Stepwise mutation of a minibinder against a NUDIX hydrolase

The target is a NUDIX hydrolase from a Chloroflexota bacterium.

Target sequence: MQLFWDEESNISNHSSDNRLGRRIAQNVRRHPQLTLTAISIMRWLQPRFTAGVVGVLLNNIEEVLLVEHVFHSKIPWGLPGGWVNRNELLTAAVEREFFEETGLKVKTLYPLNTWSSPYWKNHIDVAFAVELVDNTMSHPPLTLSRELLAYQWLSRAELPHLFREHVHVIDLALAYRHSRNGLPPLK

Starting binder sequence: MPREIQYNPDLTPEEIELAERRRGGGPEDDREHVRHVIRKFGREALRLSPAELRRVLMAFGQFLLENPDEDPAELLAEFARAAAAA

Co-folded model of the target and the binder:
């Protein structure tokens, strides 16, 4: 009779799991500023990424604008673009960088694709289709920034060696233009 | 037929010649071109806007990532010497 063991200690383990969940929920509701601070600390500990943007500008005869960079040794030709500033909208970044690099004013049409940089760890690139704000000339004059050697308008068949991702987004922009040309106007 | 290459009007004839040799050349021509560009931007460093200098330095960083055999300290020393001589 005195050797009988009491099993009541095992039952409390299930109630403690439920009680912990309720305690966490109560603390979140009571201390919203502490919760936001903790989330901010957790976000600060997350991996950091930089972002870049490029623009696909097609003229009326389906030539794309490419620029040649002074420092790029392996693939010097590419789409105009650059890095996103702190707290800058991606669409604002591509329009700003396009103007800074080429002197052309463009507006963003739609996103084309995203990829991870082959060169910069923790760097994401985003491509947009863009169009000239003033689309009166097929070959408007450019004012290149100092880090650019040259520019060229090229058809798809004439493209020099480019990053695979740049070729892909040029193809997406061409395909999208062709599909839109066949669509009725939106009402 | 592709449209002709439109060079930045700020380039000298010698700089255009270097760029064209890079297109037709091998690793030695690439290295010669990059060292020329480093010296040029070193000489011009005080005349560059902050945005221009940032873009130049970021492009140089990407070059170093593409070319791990290059010595970053030697290339930065070339930049500094060109800036001091300007």

All structures here are predicted, and every binding outcome is inferred from them rather than measured.

The first step combines Asn8Ala and Val37Lys. In a binder loop, Asn8 rests against target Leu144 and hydrogen bonds to the backbone of Ser145, Leu148 and Leu149. Val37, in the binder's second helix, touches target Val70 and Phe71. The variant is predicted to bind much like the starting design, which remains the current lead. Ala8 keeps only the main-chain bond to Leu149, and Lys37 touches only Val70. The lost contacts appear dispensable here, although neither mutation is tested alone.

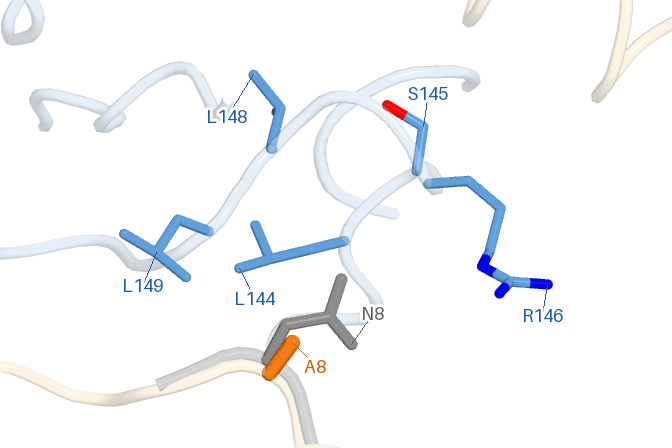
Asn8Ala, with the old side chain in gray, the new one in orange, and target Leu144, Ser145, Arg146, Leu148 and Leu149 in blue. Throughout, dashed lines are the polar contacts of just the one model drawn; the text follows the consensus of the predictions, so the two can differ.

Arg3Ser changes a binder loop residue that lies against target His139 and hydrogen bonds through its backbone to Gln152. The computed outcome is essentially no change in binding, and the mutation is not kept. Ser3 loses His139, retains the Gln152 bond and adds one to the backbone of target Trp153, which may be a roughly even exchange.

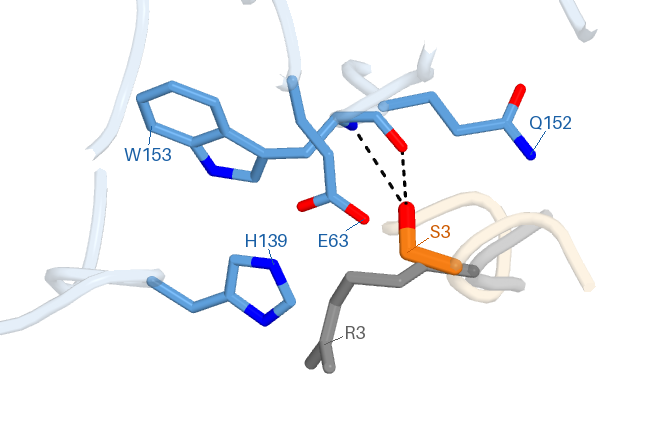
Arg3Ser beside target Glu63, His139, Gln152 and Trp153.

The next step makes Phe60Asn and Leu65Ile in the binder's third helix, where Phe60 contacts target Phe71 and Leu65 contacts target Trp120. Introduced into the current lead, the pair produces a predicted loss in binding and is dropped. Ile65 reaches target Tyr119 as well as Trp120, but Asn60 only grazes Phe71. A polar amide is probably a poor partner for that aromatic ring.

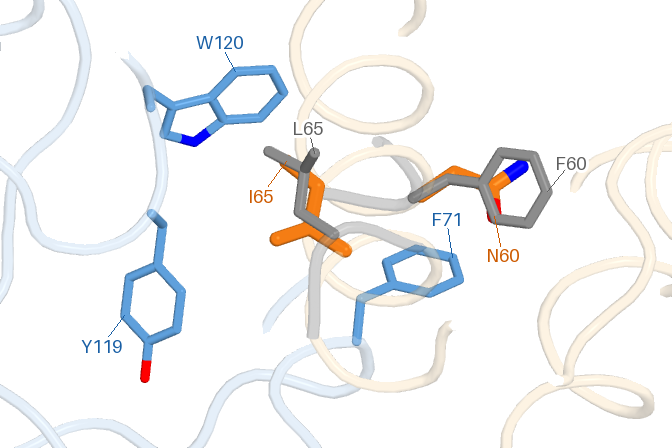
Phe60Asn and Leu65Ile with target Phe71, Tyr119 and Trp120.

Phe60Pro and Leu65Ile alter the same binder residues, those facing target Phe71 and Trp120. According to the prediction, this variant binds better, and it becomes the current lead. Pro60 sits against Phe71, and Ile65 again spans Tyr119 and Trp120. Elsewhere, binder Arg22 and His33 gain packing against target Val70, while Arg22 loses its salt bridge to target Glu68. This variant differs from the preceding one only at position 60, so proline is preferred to asparagine there, plausibly because its compact ring preserves a nonpolar contact. The gain over the starting design cannot be assigned to either mutation alone.

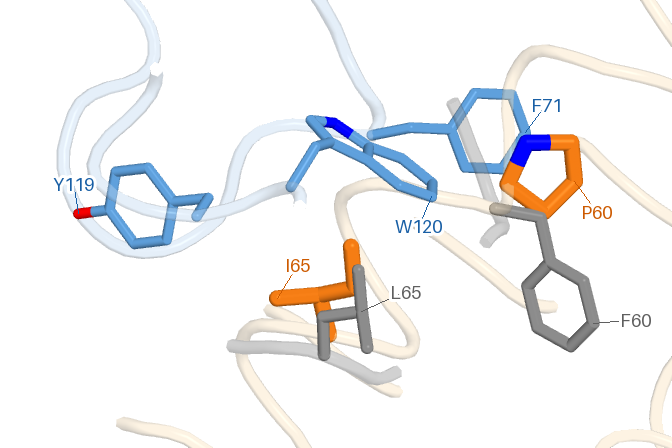
Phe60Pro and Leu65Ile with target Phe71, Tyr119 and Trp120.

Leu11Phe enlarges a binder loop residue that touches target Leu149. Judged against the current lead, its modelled effect on binding is an improvement, and it is carried forward. Phe11 contacts both Leu149 and Val70 of the target, suggesting that the larger ring covers a hydrophobic patch that leucine only partly reaches. Among other shifts, neighboring binder Asp10 gains a salt bridge to target Arg146, which may also contribute.

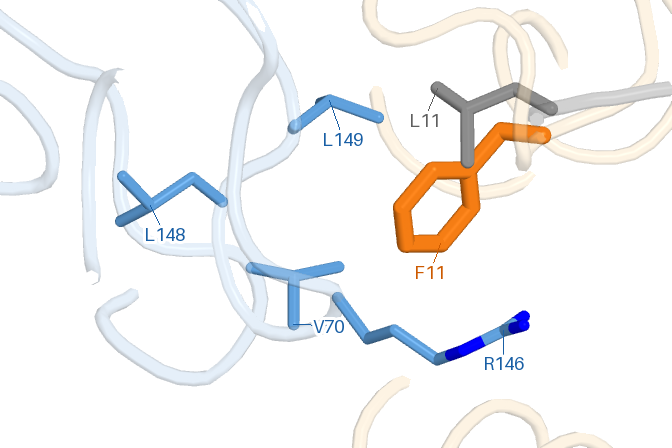
Leu11Phe beside target Val70, Arg146, Leu148 and Leu149.

Asn8Gln is next paired with Ile65Leu. Binder Asn8 makes hydrogen bonds and packing contacts along the target segment from Leu144 to Leu149, and binder Ile65 lies on target Tyr119 and Trp120. The predicted call is a large reduction in binding, so neither mutation is retained. The variant cannot be placed reliably on the target, leaving its contacts unknown. Since Leu65 merely restores a starting residue, Gln8 is the more likely cause: a site that tolerates the smaller alanine may lack room for a longer amide. The step does not separate the two, however.

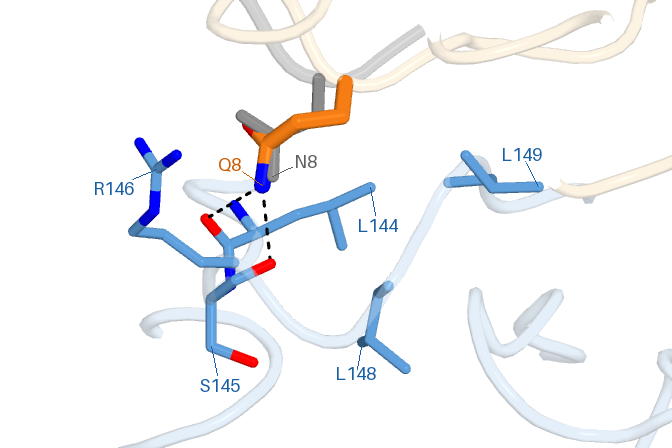
Asn8Gln with target Leu144, Ser145, Arg146, Leu148 and Leu149.

Phe63His replaces a residue in the binder's third helix that has only marginal contact with target Phe71 in the current lead. The variant is predicted to bind far more loosely and is set aside. No dependable bound arrangement emerges, and the faint original contact does not explain so large an effect. One possibility is that a large, mostly nonpolar ring here supports the binder's own packing in a way that the smaller, more polar histidine cannot.

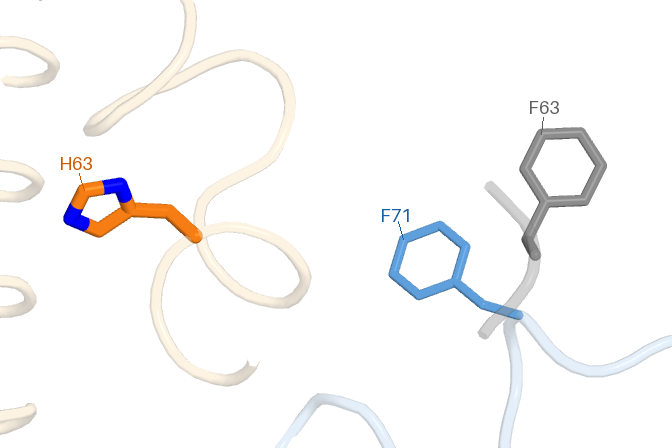
Phe63His overlaid on the earlier design's pose, with target Phe71.

Arg54Lys, also in the third helix, changes a binder residue that sits near the like-charged target Arg96. The expected outcome for target engagement is no appreciable change, and Arg54 stays. Lys54 is no longer close to Arg96 and just brushes target Asn85. The swap conserves the positive charge at a position that seems to contribute little.

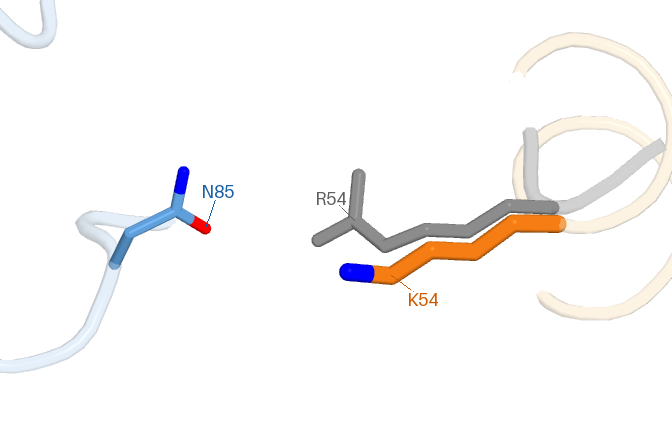
Arg54Lys near target Asn85.

The following step combines Gln6Val and Gln62Ala. Binder loop residue Gln6 lies against target Tyr151 and shares a main-chain hydrogen bond with it, while Gln62, in the binder's third helix, touches target His72. Together the mutations produce no net change in computed binding, and the current lead stands. Val6 and Ala62 keep these contacts, so neither glutamine amide appears necessary in this background.

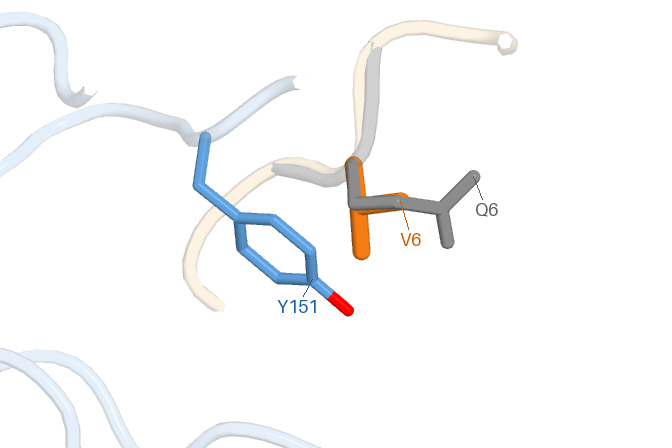
Gln6Val beside target Tyr151.

Ile5Gln puts a polar side chain at a binder loop position that nestles against target Trp77 and Gln152. In the prediction, the variant binds worse than the current lead, and Ile5 is retained. Gln5 still touches Trp77 and hydrogen bonds to target Glu68, but it loses Gln152. Binder Glu20 also comes close to the like-charged Glu68, and binder Val37 and Phe41 lose contact with target Val70. The new hydrogen bond apparently does not repay the lost packing and added repulsion.

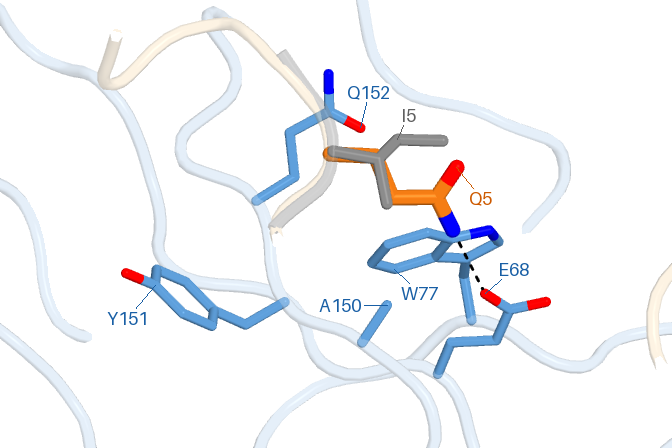
Ile5Gln with target Glu68, Trp77, Ala150, Tyr151 and Gln152.

Phe41Val and Ala59Gln are introduced together. Phe41, in the binder's second helix, contacts target Val70, Phe71 and Arg146, and Ala59, in the third, contacts target Phe71 and Glu147. The predicted effect on binding is a large reduction, and both are discarded. Val41 makes no consistent contact with the target, whereas Gln59 keeps alanine's partners and adds a hydrogen bond to target His72. Removing the ring probably opens a gap in the packing around Phe71, though crowding by the larger glutamine cannot be excluded.

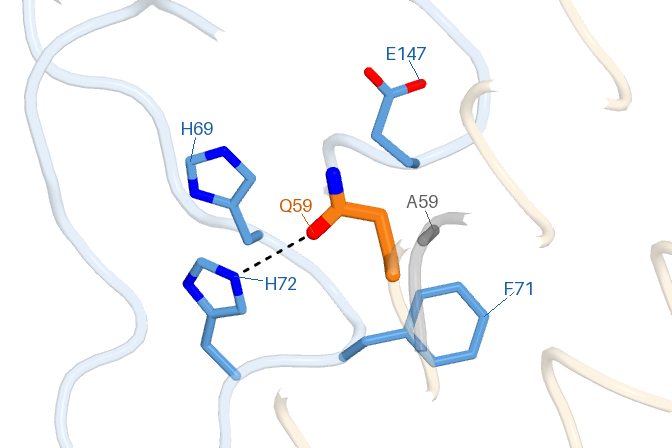
Ala59Gln with target His69, Phe71, His72 and Glu147.

Glu44Val and Glu52Val replace acidic residues in the binder's second and third helices, each salt-bridged to target Arg146. The prediction is sharply reduced binding, and the current lead is unchanged. The modelled complex is too uncertain for new contacts to be read. Valine cannot pair with arginine's charge, so losing the salt bridges is a likely cause, and its branched side chain may also suit the helices less well. The share due to each mutation is unknown.

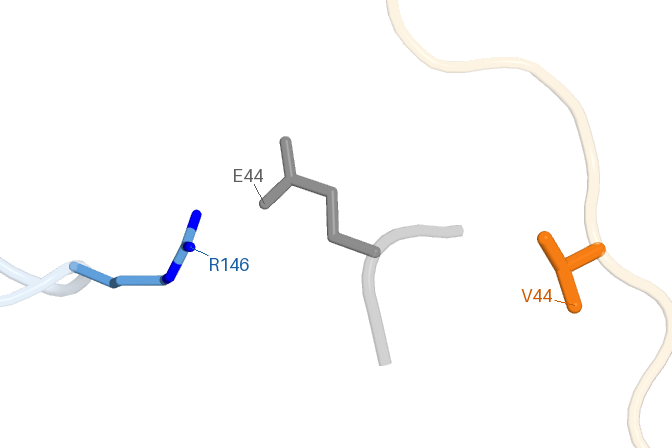
Glu44Val overlaid on the earlier design's pose, with target Arg146.

Gln6Val is then made alone, at the binder loop position alongside target Tyr151. The variant is expected to bind about as tightly as the current lead and is not adopted. Val6 preserves both the packing and the hydrogen bond. That bond joins main-chain atoms, which probably explains why it survives the change of side chain.

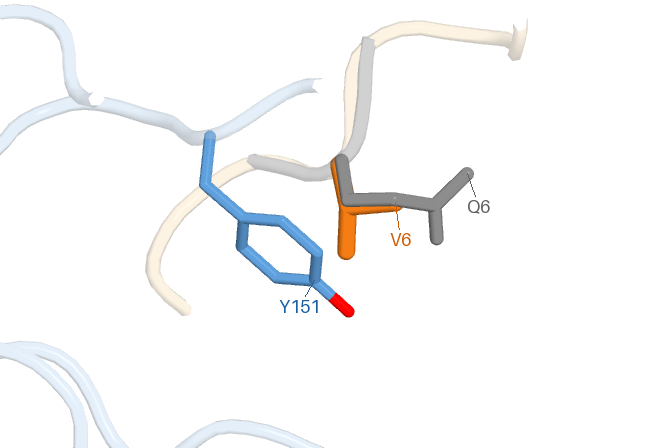
Gln6Val with target Tyr151.

Gln62Ala is likewise made alone, shortening the binder side chain that touches target His72. The modelled outcome is no real change in binding, and Gln62 remains. Ala62 contacts target His72 and Tyr119, while binder Val37 and Phe41 slip away from target Val70. With both single mutations neutral, the earlier paired result is unlikely to conceal opposing effects.

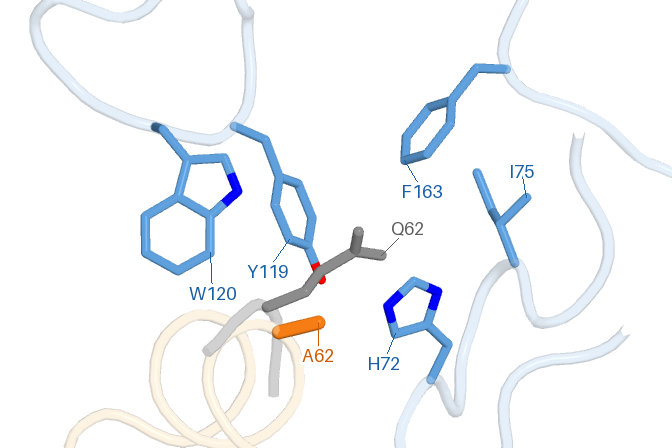
Gln62Ala with target His72, Ile75, Tyr119, Trp120 and Phe163.

His33Phe is combined with Phe63Tyr. His33, in the binder's second helix, hydrogen bonds to the backbone of target Val70, and binder Phe63 only skims target Phe71. Placed in the current lead, the pair produces a predicted gain in binding, and both mutations are kept. Phe33 trades the hydrogen bond for packing against target Val70 and Leu149, the patch also covered by binder Phe11. Tyr63 settles against Phe71 and forms a main-chain hydrogen bond with it. Nearby, binder Gln62 gains a hydrogen bond to target Trp120, and binder Glu66 gains one to the backbone of target Ser73. Fuller hydrophobic coverage and a closer fit of the third helix may both matter, but neither mutation is tested separately.

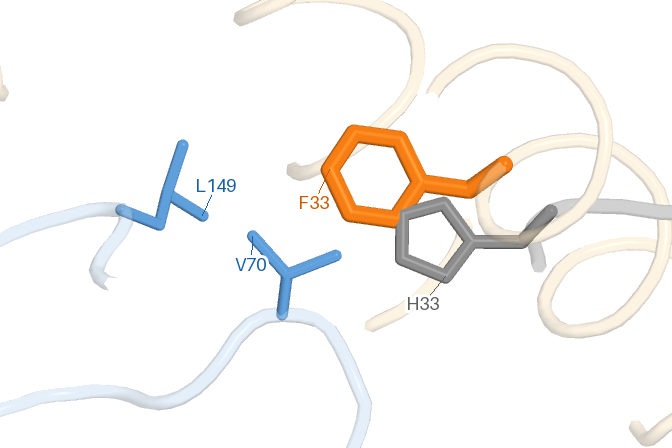
His33Phe beside target Val70 and Leu149.

This variant is the best design overall. It carries Leu11Phe, His33Phe, Phe60Pro, Phe63Tyr and Leu65Ile, has a confidently modelled interface, and is predicted to bind far better than the starting design.

Final binder sequence: MPREIQYNPDFTPEEIELAERRRGGGPEDDREFVRHVIRKFGREALRLSPAELRRVLMAPGQYLIENPDEDPAELLAEFARAAAAA

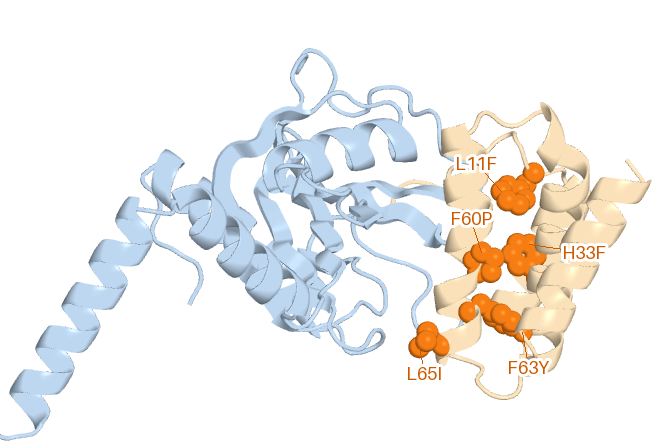
The whole final complex, with the target in pale blue, the binder in pale orange and the side chains that differ from the start as orange spheres.

The predictions chiefly favor nonpolar coverage of target Val70, Phe71 and Leu149. Aromatic rings at binder positions 11 and 33 span Val70 and Leu149, while binder Phe41, a small Ala59, Pro60 and Tyr63 gather around Phe71. Position 63 accepts phenylalanine or tyrosine. Beyond this core, the favored design holds isoleucine at position 5 against target Trp77 and at position 65 against target Tyr119 and Trp120. It also presents acidic residues at positions 10, 44 and 52 to target Arg146. Main-chain hydrogen bonds from binder positions 3, 6 and 8 run along the target strand from Leu149 to Gln152, and smaller side chains are tolerated there.

The predictions disfavor the polar replacements Gln5, Asn60 and His63 in the binder. They also weigh heavily against Asn8Gln with Ile65Leu, Phe41Val with Ala59Gln, and Glu44Val with Glu52Val, each known only as a pair. On this surface, they generally favor keeping hydrophobic packing and the charge pairing with target Arg146 over gaining a hydrogen bond at the cost of packing.